# Covering a Greasy Sheet with Polar Edges: A Minibinder for a DUF3617 Protein

A β-sheet lined with methionine, leucine and isoleucine offers a binder plenty of surface to bury, but little to say exactly where it should sit. Greasy side chains can slide over one another. Around them lie threonine and glutamine side chains, arginines and exposed loop backbone, all of which lose water when covered and need something in return. The problem is to fill the greasy part without crowding it, and to satisfy the polar part.

The target is a DUF3617 domain-containing protein from Phreatobacter. Its structures here are computed, and so are the outcomes: each verdict reflects a predicted interface score, not a measured affinity.

Target sequence: MRRLFILLLALSPTPVAFAQTTGDTLPTRRAGQWDIRMQMEGRDGGPEIVARVCTDAETERLLMAHAMGGMGLSCRRNEVRRVGADYRIETDCDLGGMRSQSTAVASGDFQTAYTMRIEGSVAMPGRPVQKTLMVQQARWVGAACTGGMVPGDMETAGQRFNVRNLPRMSN

Starting minibinder: MGAFAFIIIIFVILAALVEAYDDNDDDYEDAMEYFEDKIKKISDSDDDDDSDGFITMLKIMFNAFKDKFRKFRRRRR

Co-folded model of the target and the binder:
Amino acid sequence: MRRLFILLLALSPTPVAFAQTTGDTLPTRRAGQWDIRMQMEGRDGGPEIVARVCTDAETERLLMAHAMGGMGLSCRRNEVRRVGADYRIETDCDLGGMRSQSTAVASGDFQTAYTMRIEGSVAMPGRPVQKTLMVQQARWVGAACTGGMVPGDMETAGQRFNVRNLPRMSN
Amino acid sequence: MGAFAFIIIIFVILAALVEAYDDNDDDYEDAMEYFEDKIKKISDSDDDDDSDGFITMLKIMFNAFKDKFRKFRRRRR
Repeated sequence: MRRLFILLLALSPTPVAFAQTTGDTLPTRRAGQWDIRMQMEGRDGGPEIVARVCTDAETERLLMAHAMGGMGLSCRRNEVRRVGADYRIETDCDLGGMRSQSTAVASGDFQTAYTMRIEGSVAMPGRPVQKTLMVQQARWVGAACTGGMVPGDMETAGQRFNVRNLPRMSN
Repeated sequence: MGAFAFIIIIFVILAALVEAYDDNDDDYEDAMEYFEDKIKKISDSDDDDDSDGFITMLKIMFNAFKDKFRKFRRRRR
């Protein structure tokens, strides 16, 4: 029987890692403090969540590394596409058995302000698919962070943490 | 992919899970407990001392948001 062809296919070096998306990428946020307001859209408008971020180039890189190295985070779709002056982001990821799917449109200059409109859904085993709509509005406050914040600091709802203190992931 | 994608994924998961059972108080509390237990199990099942930075941030953000959403539900009632 000529089943050896299957083994030859298994030896082919076609890892998805080499077929990296080379399309558009989102702009990097300007270093400094950003104030972010997040609202879930529904009949009552949902609660407003406020966050303050003190960021820089290293912080932005660490956030991306954590997203790419997250345990159980496996994305079959993670695309960014420029549409006119806007960016369309589409994700389809599995996080520990929860499947998260989103379509987002990011707009603005990403230097003084940006807005994201996000439509998403989450599927958990044995539960109905849950849908949400969210809008983020972000504004750059200045190059110097205030309130005693240092680069890497994030604060929301009375919780403050620093991205540099998150557990590291090897590759 | 920049920090936006990471933030989008976290907020989509949190918002969807917290909003999922907004129509029924018993279902809301059950969903919140289920999600808390899931996060704890994911973070505890790693026998290495390294917990995922993504999971750690997700825990922090979830704890920060759940009280906000619980207060919002009370005002609606």

In the starting model, the binder's helix 1 lies across the sheet, helix 2 covers the area near the target's M98 and M124, and helix 3 reaches F161, L166 and the loop around P47. Each round changes the running best, which is replaced only when a variant scores higher.

## F6M + V12P + L17G

What happens when three helix 1 positions change together? F6 packs against the target's L63, H66 and A67, V12 sits on G120, and L17 has no steady target contact.

By the score, the variant is level with the start, which remains the running best. M6 keeps only A67, P12 stays on G120, and G17 still touches nothing steadily. Proline and glycine usually weaken helices, yet no net cost appears, and the contacts don't explain why.

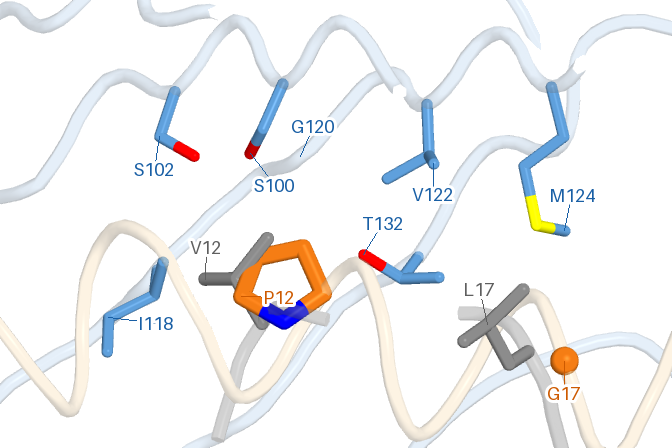
V12P and L17G near the target's G120, V122 and M124, with the old side chains gray, the new ones orange and the target's residues blue. Throughout, dashed lines are the polar contacts of just the one model drawn; the description keeps to bonds found in a majority of the models.

## F4E + F54Y + M57F

Can a charge replace an aromatic ring at one end of the interface while two helix 3 residues also change? F4 covers L26, R29, F110, Y114 and M116. F54 makes only slight contact with H66 and G70, while M57 packs against M154, F161 and L166.

The score barely separates this variant from the running best, which stays. E4 keeps just L26 and M116. Y54 gains hydrogen bonds to H66 and to the backbone of P167, and F57 retains F161 and L166. The gains at Y54 may offset the losses at E4, but the mutations are not separated.

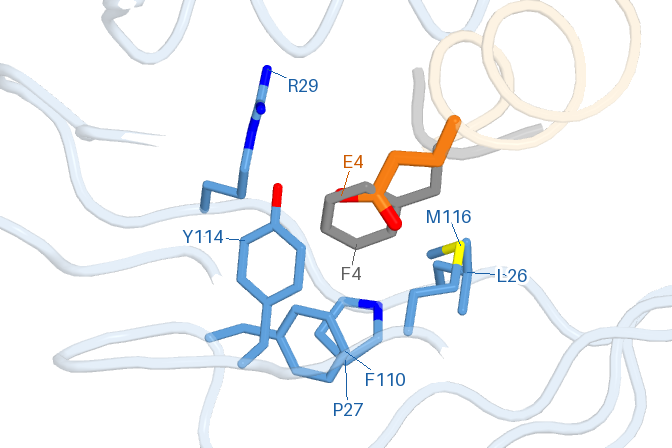
F4E beside the target's L26, R29, F110, Y114 and M116.

## M57R

What if the methionine at 57, which packs against M154, F161 and L166, becomes a long, charged arginine?

This variant is far superior by the score and becomes the running best. R57 still packs against F161, and its side chain now hydrogen-bonds to the backbone of R160. The binder also shifts in the model, bringing F11 onto M154. Arginine probably suits this spot because it can lie against an aromatic ring and still satisfy exposed backbone.

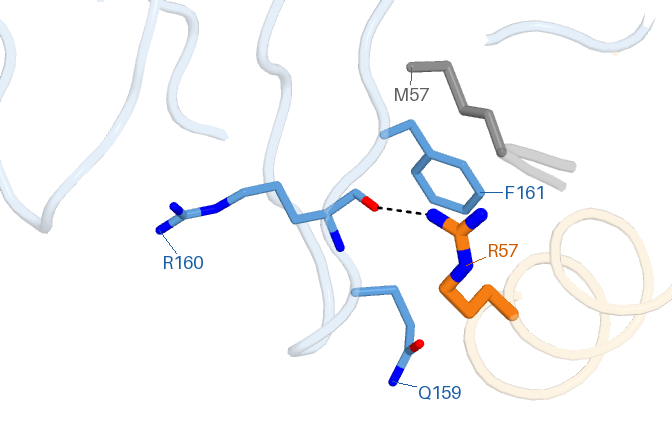
M57R near the target's Q159, R160 and F161, with the old binder laid onto the new pose.

## F4K

With the binder in its new position, F4 packs against L26, L63 and M116. Does it matter if a lysine takes over?

Hardly: the score is about the same, and the running best is kept. K4 holds on to L63 alone. The end of helix 1 seems to tolerate a polar residue, perhaps because a long lysine can keep its charge in water.

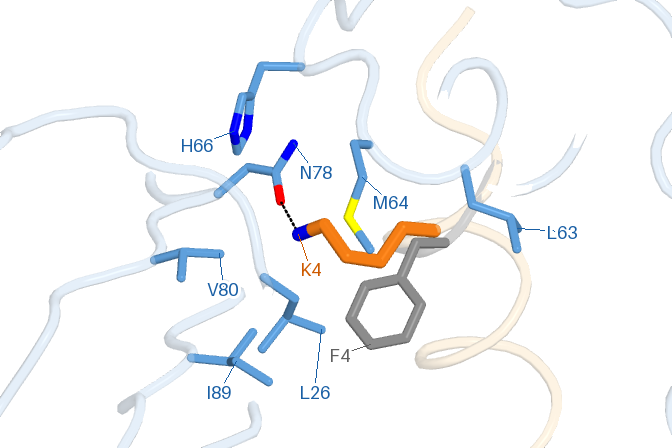
F4K near the target's L26, L63 and M64.

## Y34F + K68Q + F69L

How does the design respond to losing a hydroxyl, a charge and an aromatic ring at once? Y34 packs against M98, M124 and P125, K68 against P47 and I49, and F69 against M40, G46 and P47.

The variant is superior by the score, and it replaces the running best. F34 keeps all three of its contacts, while Q68 and L69 each keep only P47. Elsewhere, F6 and I9 both reach L95. Losing a hydroxyl with no recorded partner could help at 34, but the three mutations are never tested apart.

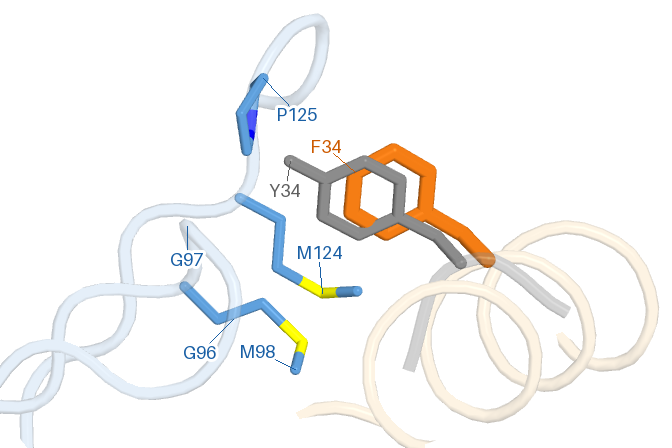
Y34F beside the target's M98, M124 and P125.

## F72Y

F72 lies over the loop formed by G45, G46 and P47. Is there any use for a hydroxyl here?

The score is essentially unchanged, so the running best stands. Y72 touches the same three residues and adds no hydrogen bond to the target, which fits a hydroxyl that is harmless but idle.

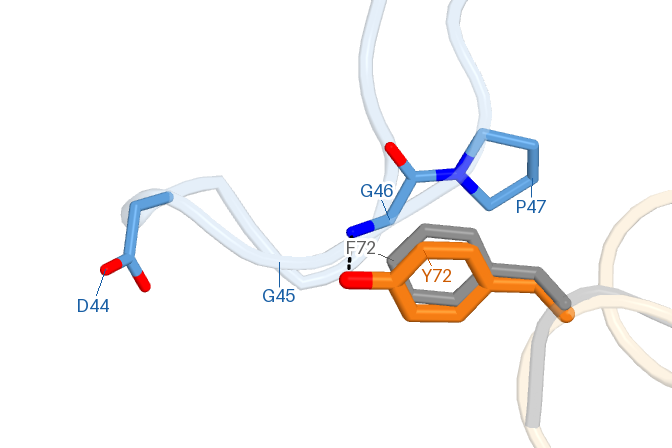
F72Y over the target's G45, G46 and P47.

## A16V + G53F + A64G

What do two larger residues and one smaller one do together? A16 sits against V122, Q130 and T132, G53 has no steady target contact, and A64 only grazes A157.

This one is far inferior by the score, and the running best is retained. V16 keeps all its neighbors, while F53 and G64 have no steady contact. F6 loses L95, and I7 loses V163 and L166. Added bulk may be disturbing the fit, though this round cannot say which mutation is responsible.

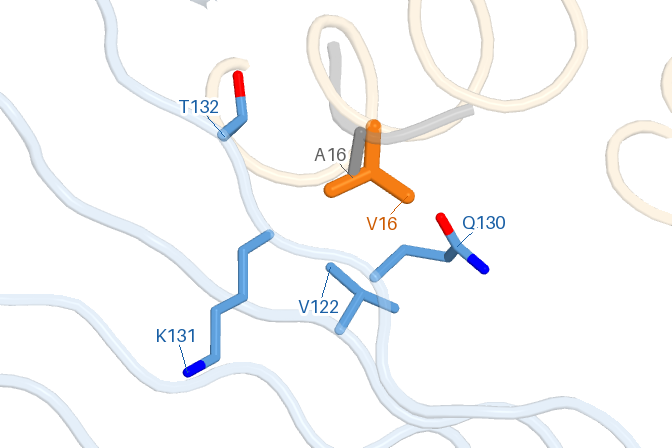
A16V near the target's V122, Q130 and T132.

## A31L

On helix 2, A31 rests against R127. Is there room for a leucine?

The result is far inferior by the score, and the running best does not change. L31 packs against M124 instead, and F6 drops L95 and L166. The larger side chain probably pushes helix 2 out of its best fit, so a new greasy contact comes at the expense of others.

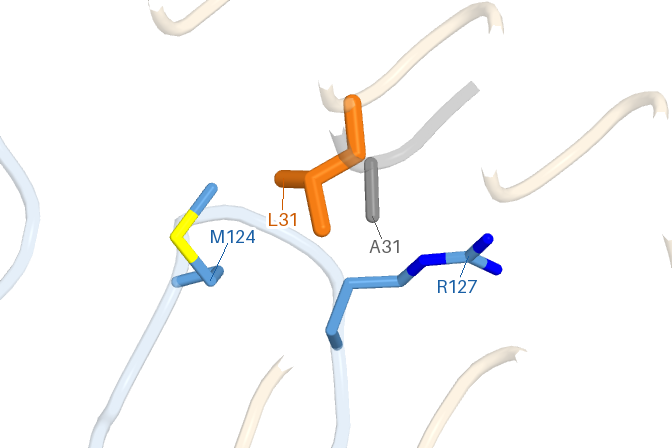
A31L near the target's M124 and R127.

## V12L + K38L + F54H

Would more grease on helices 1 and 2, with a more polar ring on helix 3, improve the fit? V12 touches G120, K38 touches G96, and F54 packs against F161, L166 and P167.

By the score the variant is far inferior, and the running best holds. The binder shifts: L12 moves to M134, L38 to L95 and M169, and H54 keeps F161 but trades L166 and P167 for N165. Histidine's polarity suits that greasy corner less well, but no single mutation can be blamed.

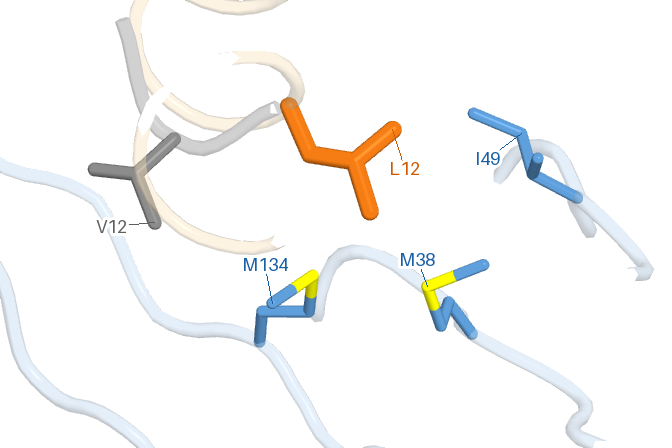
V12L near the target's M38, I49 and M134, with the old binder laid onto the new pose.

## I9V + E19Q + D49E

Do three conservative swaps matter? I9 packs against L73, C93 and L95. E19 hydrogen-bonds to T132 and to the backbone of L133, and D49 has no steady target contact.

Scores are about equal, and the running best remains. V9 keeps its contacts and adds S100, Q19 preserves both hydrogen bonds, and E49 still touches nothing steadily. At 19, hydrogen bonding seems to matter more than negative charge.

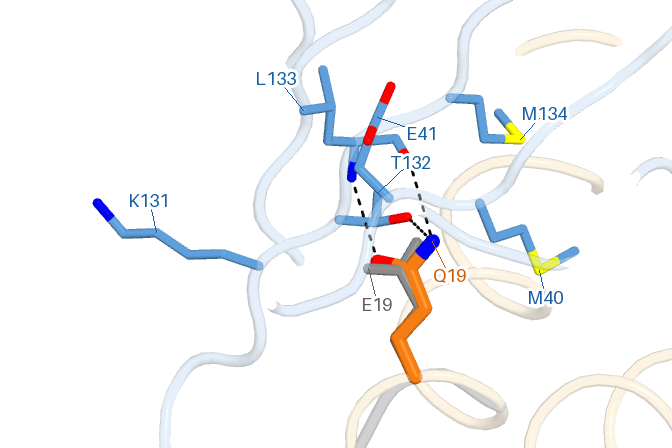
E19Q near the target's M40, T132 and L133.

## M1L + F4G + A15S

How much can be trimmed from the start of helix 1? M1 lightly brushes A65, A67 and M68. F4 packs against L26 and L63 and shares a backbone hydrogen bond with L63, and A15 packs against M134.

The variant is inferior by the score and is not carried forward. L1 has no steady contact, G4 barely reaches A67 and loses the backbone bond, and S15 turns to T132. Glycine's flexibility may loosen this end of the helix, but the three mutations remain entangled.

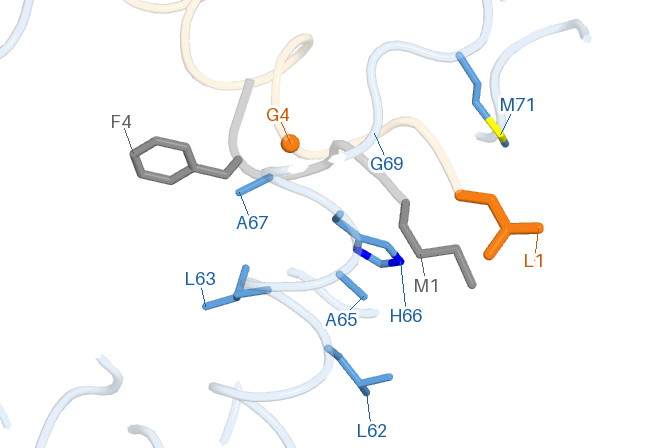
M1L and F4G near the target's L63, A65 and A67.

## A16I

What does isoleucine do on its own at 16, where alanine touches V122, Q130 and T132?

It is far inferior by the score, leaving the running best in place. I16 actually touches more, adding S121 and K131, but nearby E19 loses its hydrogen bond to the backbone of L133. The likely reason is crowding: the extra bulk fills space that the polar contact needs.

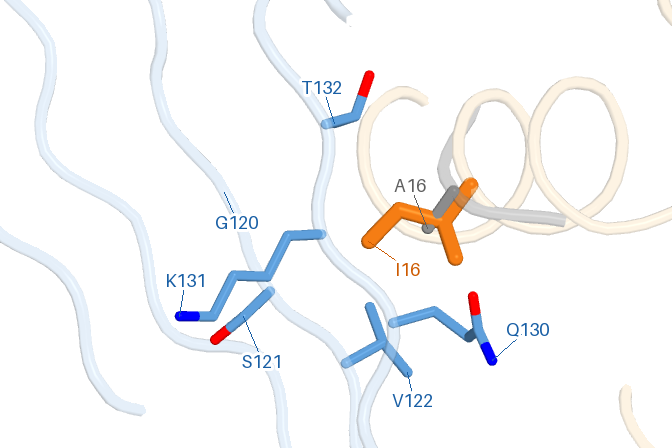
A16I near the target's S121, V122, Q130 and T132.

## F4Y

Can the ring at 4 carry a hydroxyl? F4 packs against L26 and L63 and pairs with L63 through the backbone.

The outcome is a tie by the score, and the running best stays. Y4 keeps L26 and the backbone bond but swaps its packing on L63 for M64. An aromatic ring of similar size probably fills the space about as well.

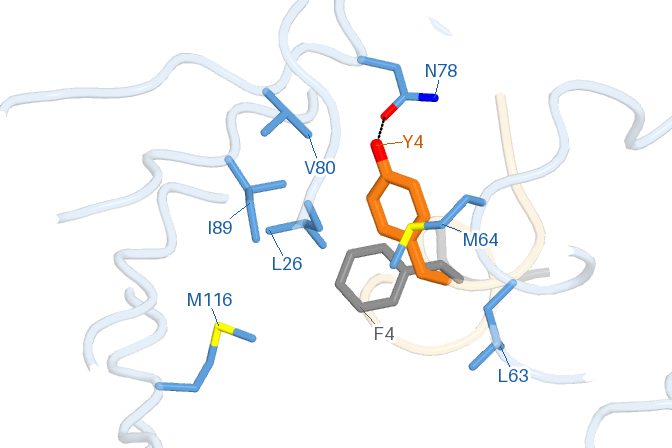
F4Y near the target's L26, L63 and M64.

## F11N

F11 stacks its bulk against F161. Could a small polar amide do its job?

The variant is inferior by the score, so the running best survives. N11 packs against M134 and hydrogen-bonds to Q136, but contact with F161 is gone. One new polar contact probably does not repay the loss of a buried aromatic ring.

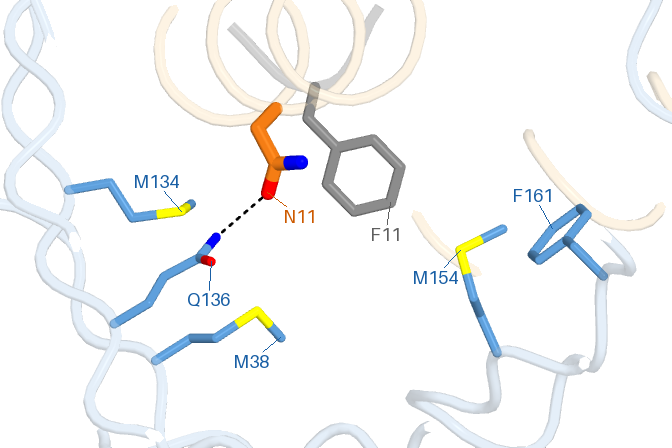
F11N near the target's M134, Q136 and F161.

## I9Y + V12Y + K38Y

What if three tyrosines replace I9, which covers L73, C93 and L95, V12, which touches G120, and K38, which touches G96?

Despite a wealth of new contacts, the variant is far inferior by the score, and the running best stays put. Y9 hydrogen-bonds to S100, Y12 to T132, and Y38 to the backbone of M71. Yet the binder shifts, and F6 loses L95 and L166. Three bulky rings probably cannot fit without displacing the helices, though their separate effects are unknown.

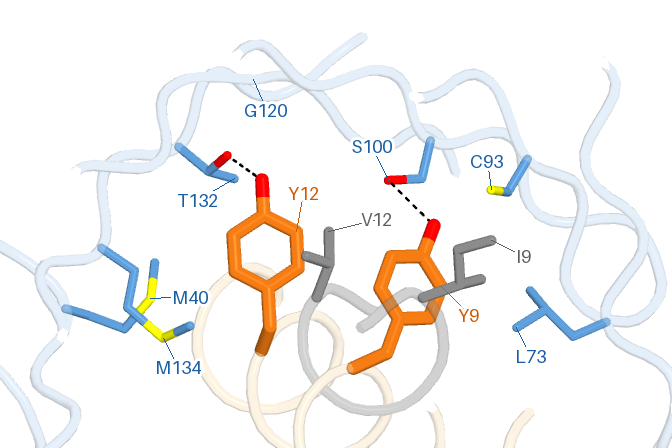
I9Y and V12Y near the target's M40, L73, S100 and T132.

## G53F

G53 has no steady contact with the target. Does a phenylalanine there change anything?

It does: the variant is inferior by the score, and the running best is kept. F53 touches nothing steadily either, while F6 loses L95 and L166 and I9 loses L95. The direct contacts don't explain the drop; a large ring may disturb the binder's own shape.

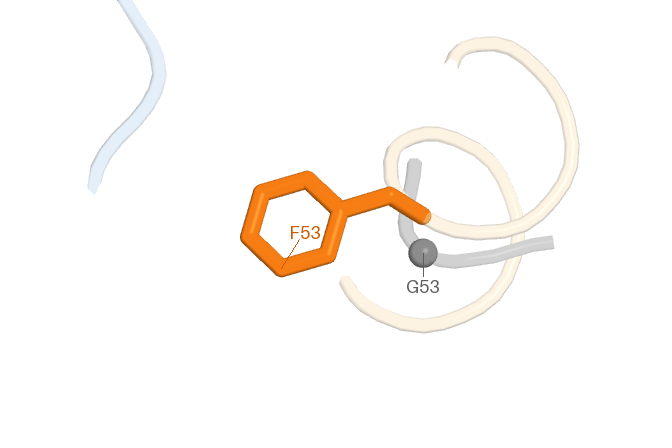
G53F, with no target residue close enough to be drawn.

## F34K

F34 packs against M98, M124 and P125. Will lysine work in its place?

The variant is far inferior by the score, and the running best is unchanged. K34 loses all three contacts and finds no steady replacement. A charged side chain is a poor match for this greasy patch.

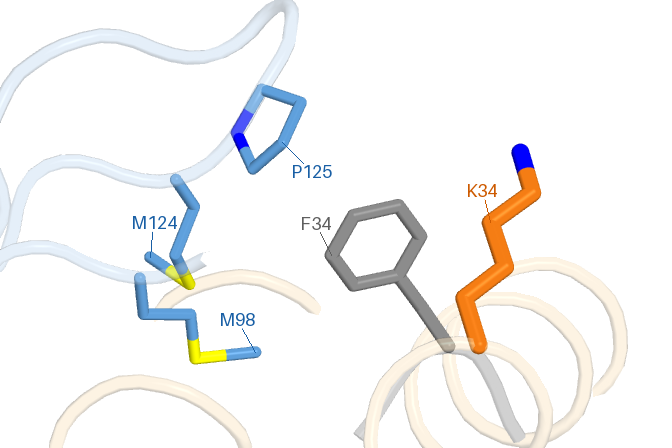
F34K near the target's M98, M124 and P125.

## E19I + R57Q + F72W

What follows when two polar anchors and a loop-covering ring all change? E19 hydrogen-bonds to T132 and to the backbone of L133, R57 packs against Q159 and bonds to the backbone of R160, and F72 covers G45, G46 and P47.

This variant is far inferior by the score, and the running best stands. The binder shifts, I19 keeps only a contact with Q130, Q57 packs against F161 without the backbone bond, and W72 loses G45. Lost hydrogen bonds are a plausible cause, but the shares are unknown.

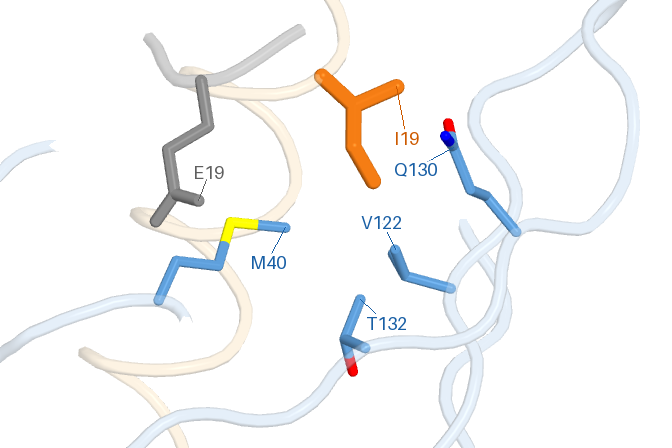
E19I near the target's M40, Q130 and T132, with the old binder laid onto the new pose.

## The Final Design

The overall best is the starting design with M57R + Y34F + K68Q + F69L. It is far superior to the start by the score, and its modelled interface is confident.

Final minibinder: MGAFAFIIIIFVILAALVEAYDDNDDDYEDAMEFFEDKIKKISDSDDDDDSDGFITRLKIMFNAFKDQLRKFRRRRR

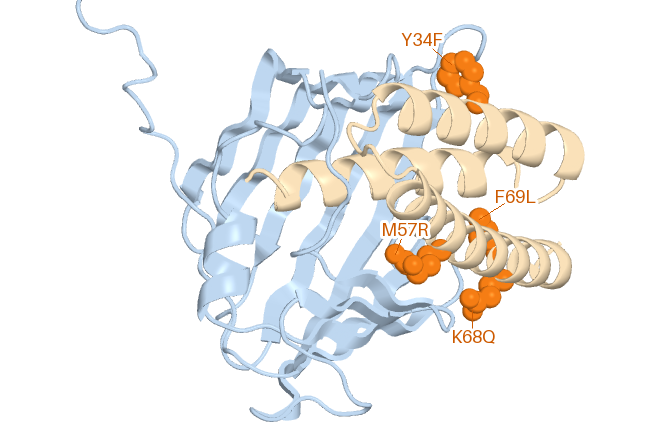
The whole final complex, with the target pale blue, the binder pale orange and the side chains that differ from the start shown as orange spheres.

## What This Target Wants from a Binder

The predictions favor greasy side chains over the sheet, held in place by a few polar anchors. At 34, an uncharged aromatic ring suits M98, M124 and P125, and lysine fails there on its own. At 11, phenylalanine against F161 outscores asparagine. F6 deserves protection too: most losing rounds loosen its contacts, notably with L95, although F6M passes without penalty in a group.

For the anchors, arginine at 57 has the clearest support. Position 19 favors a side chain that can hydrogen-bond to T132 and L133: glutamate and glutamine both serve, while isoleucine appears only in a losing group.

Small residues matter where the helices sit close. Alanine is favored at 16 and 31, since isoleucine and leucine respectively score far lower there, and glycine is favored at 53. Larger residues at 12 and 38 appear only in losing groups, so the case against them is weaker.

Some positions are forgiving. Position 4 accepts lysine or tyrosine, and 72 accepts tyrosine. What the predictions warn against is charge in the greasy center, and bulk added merely to collect contacts.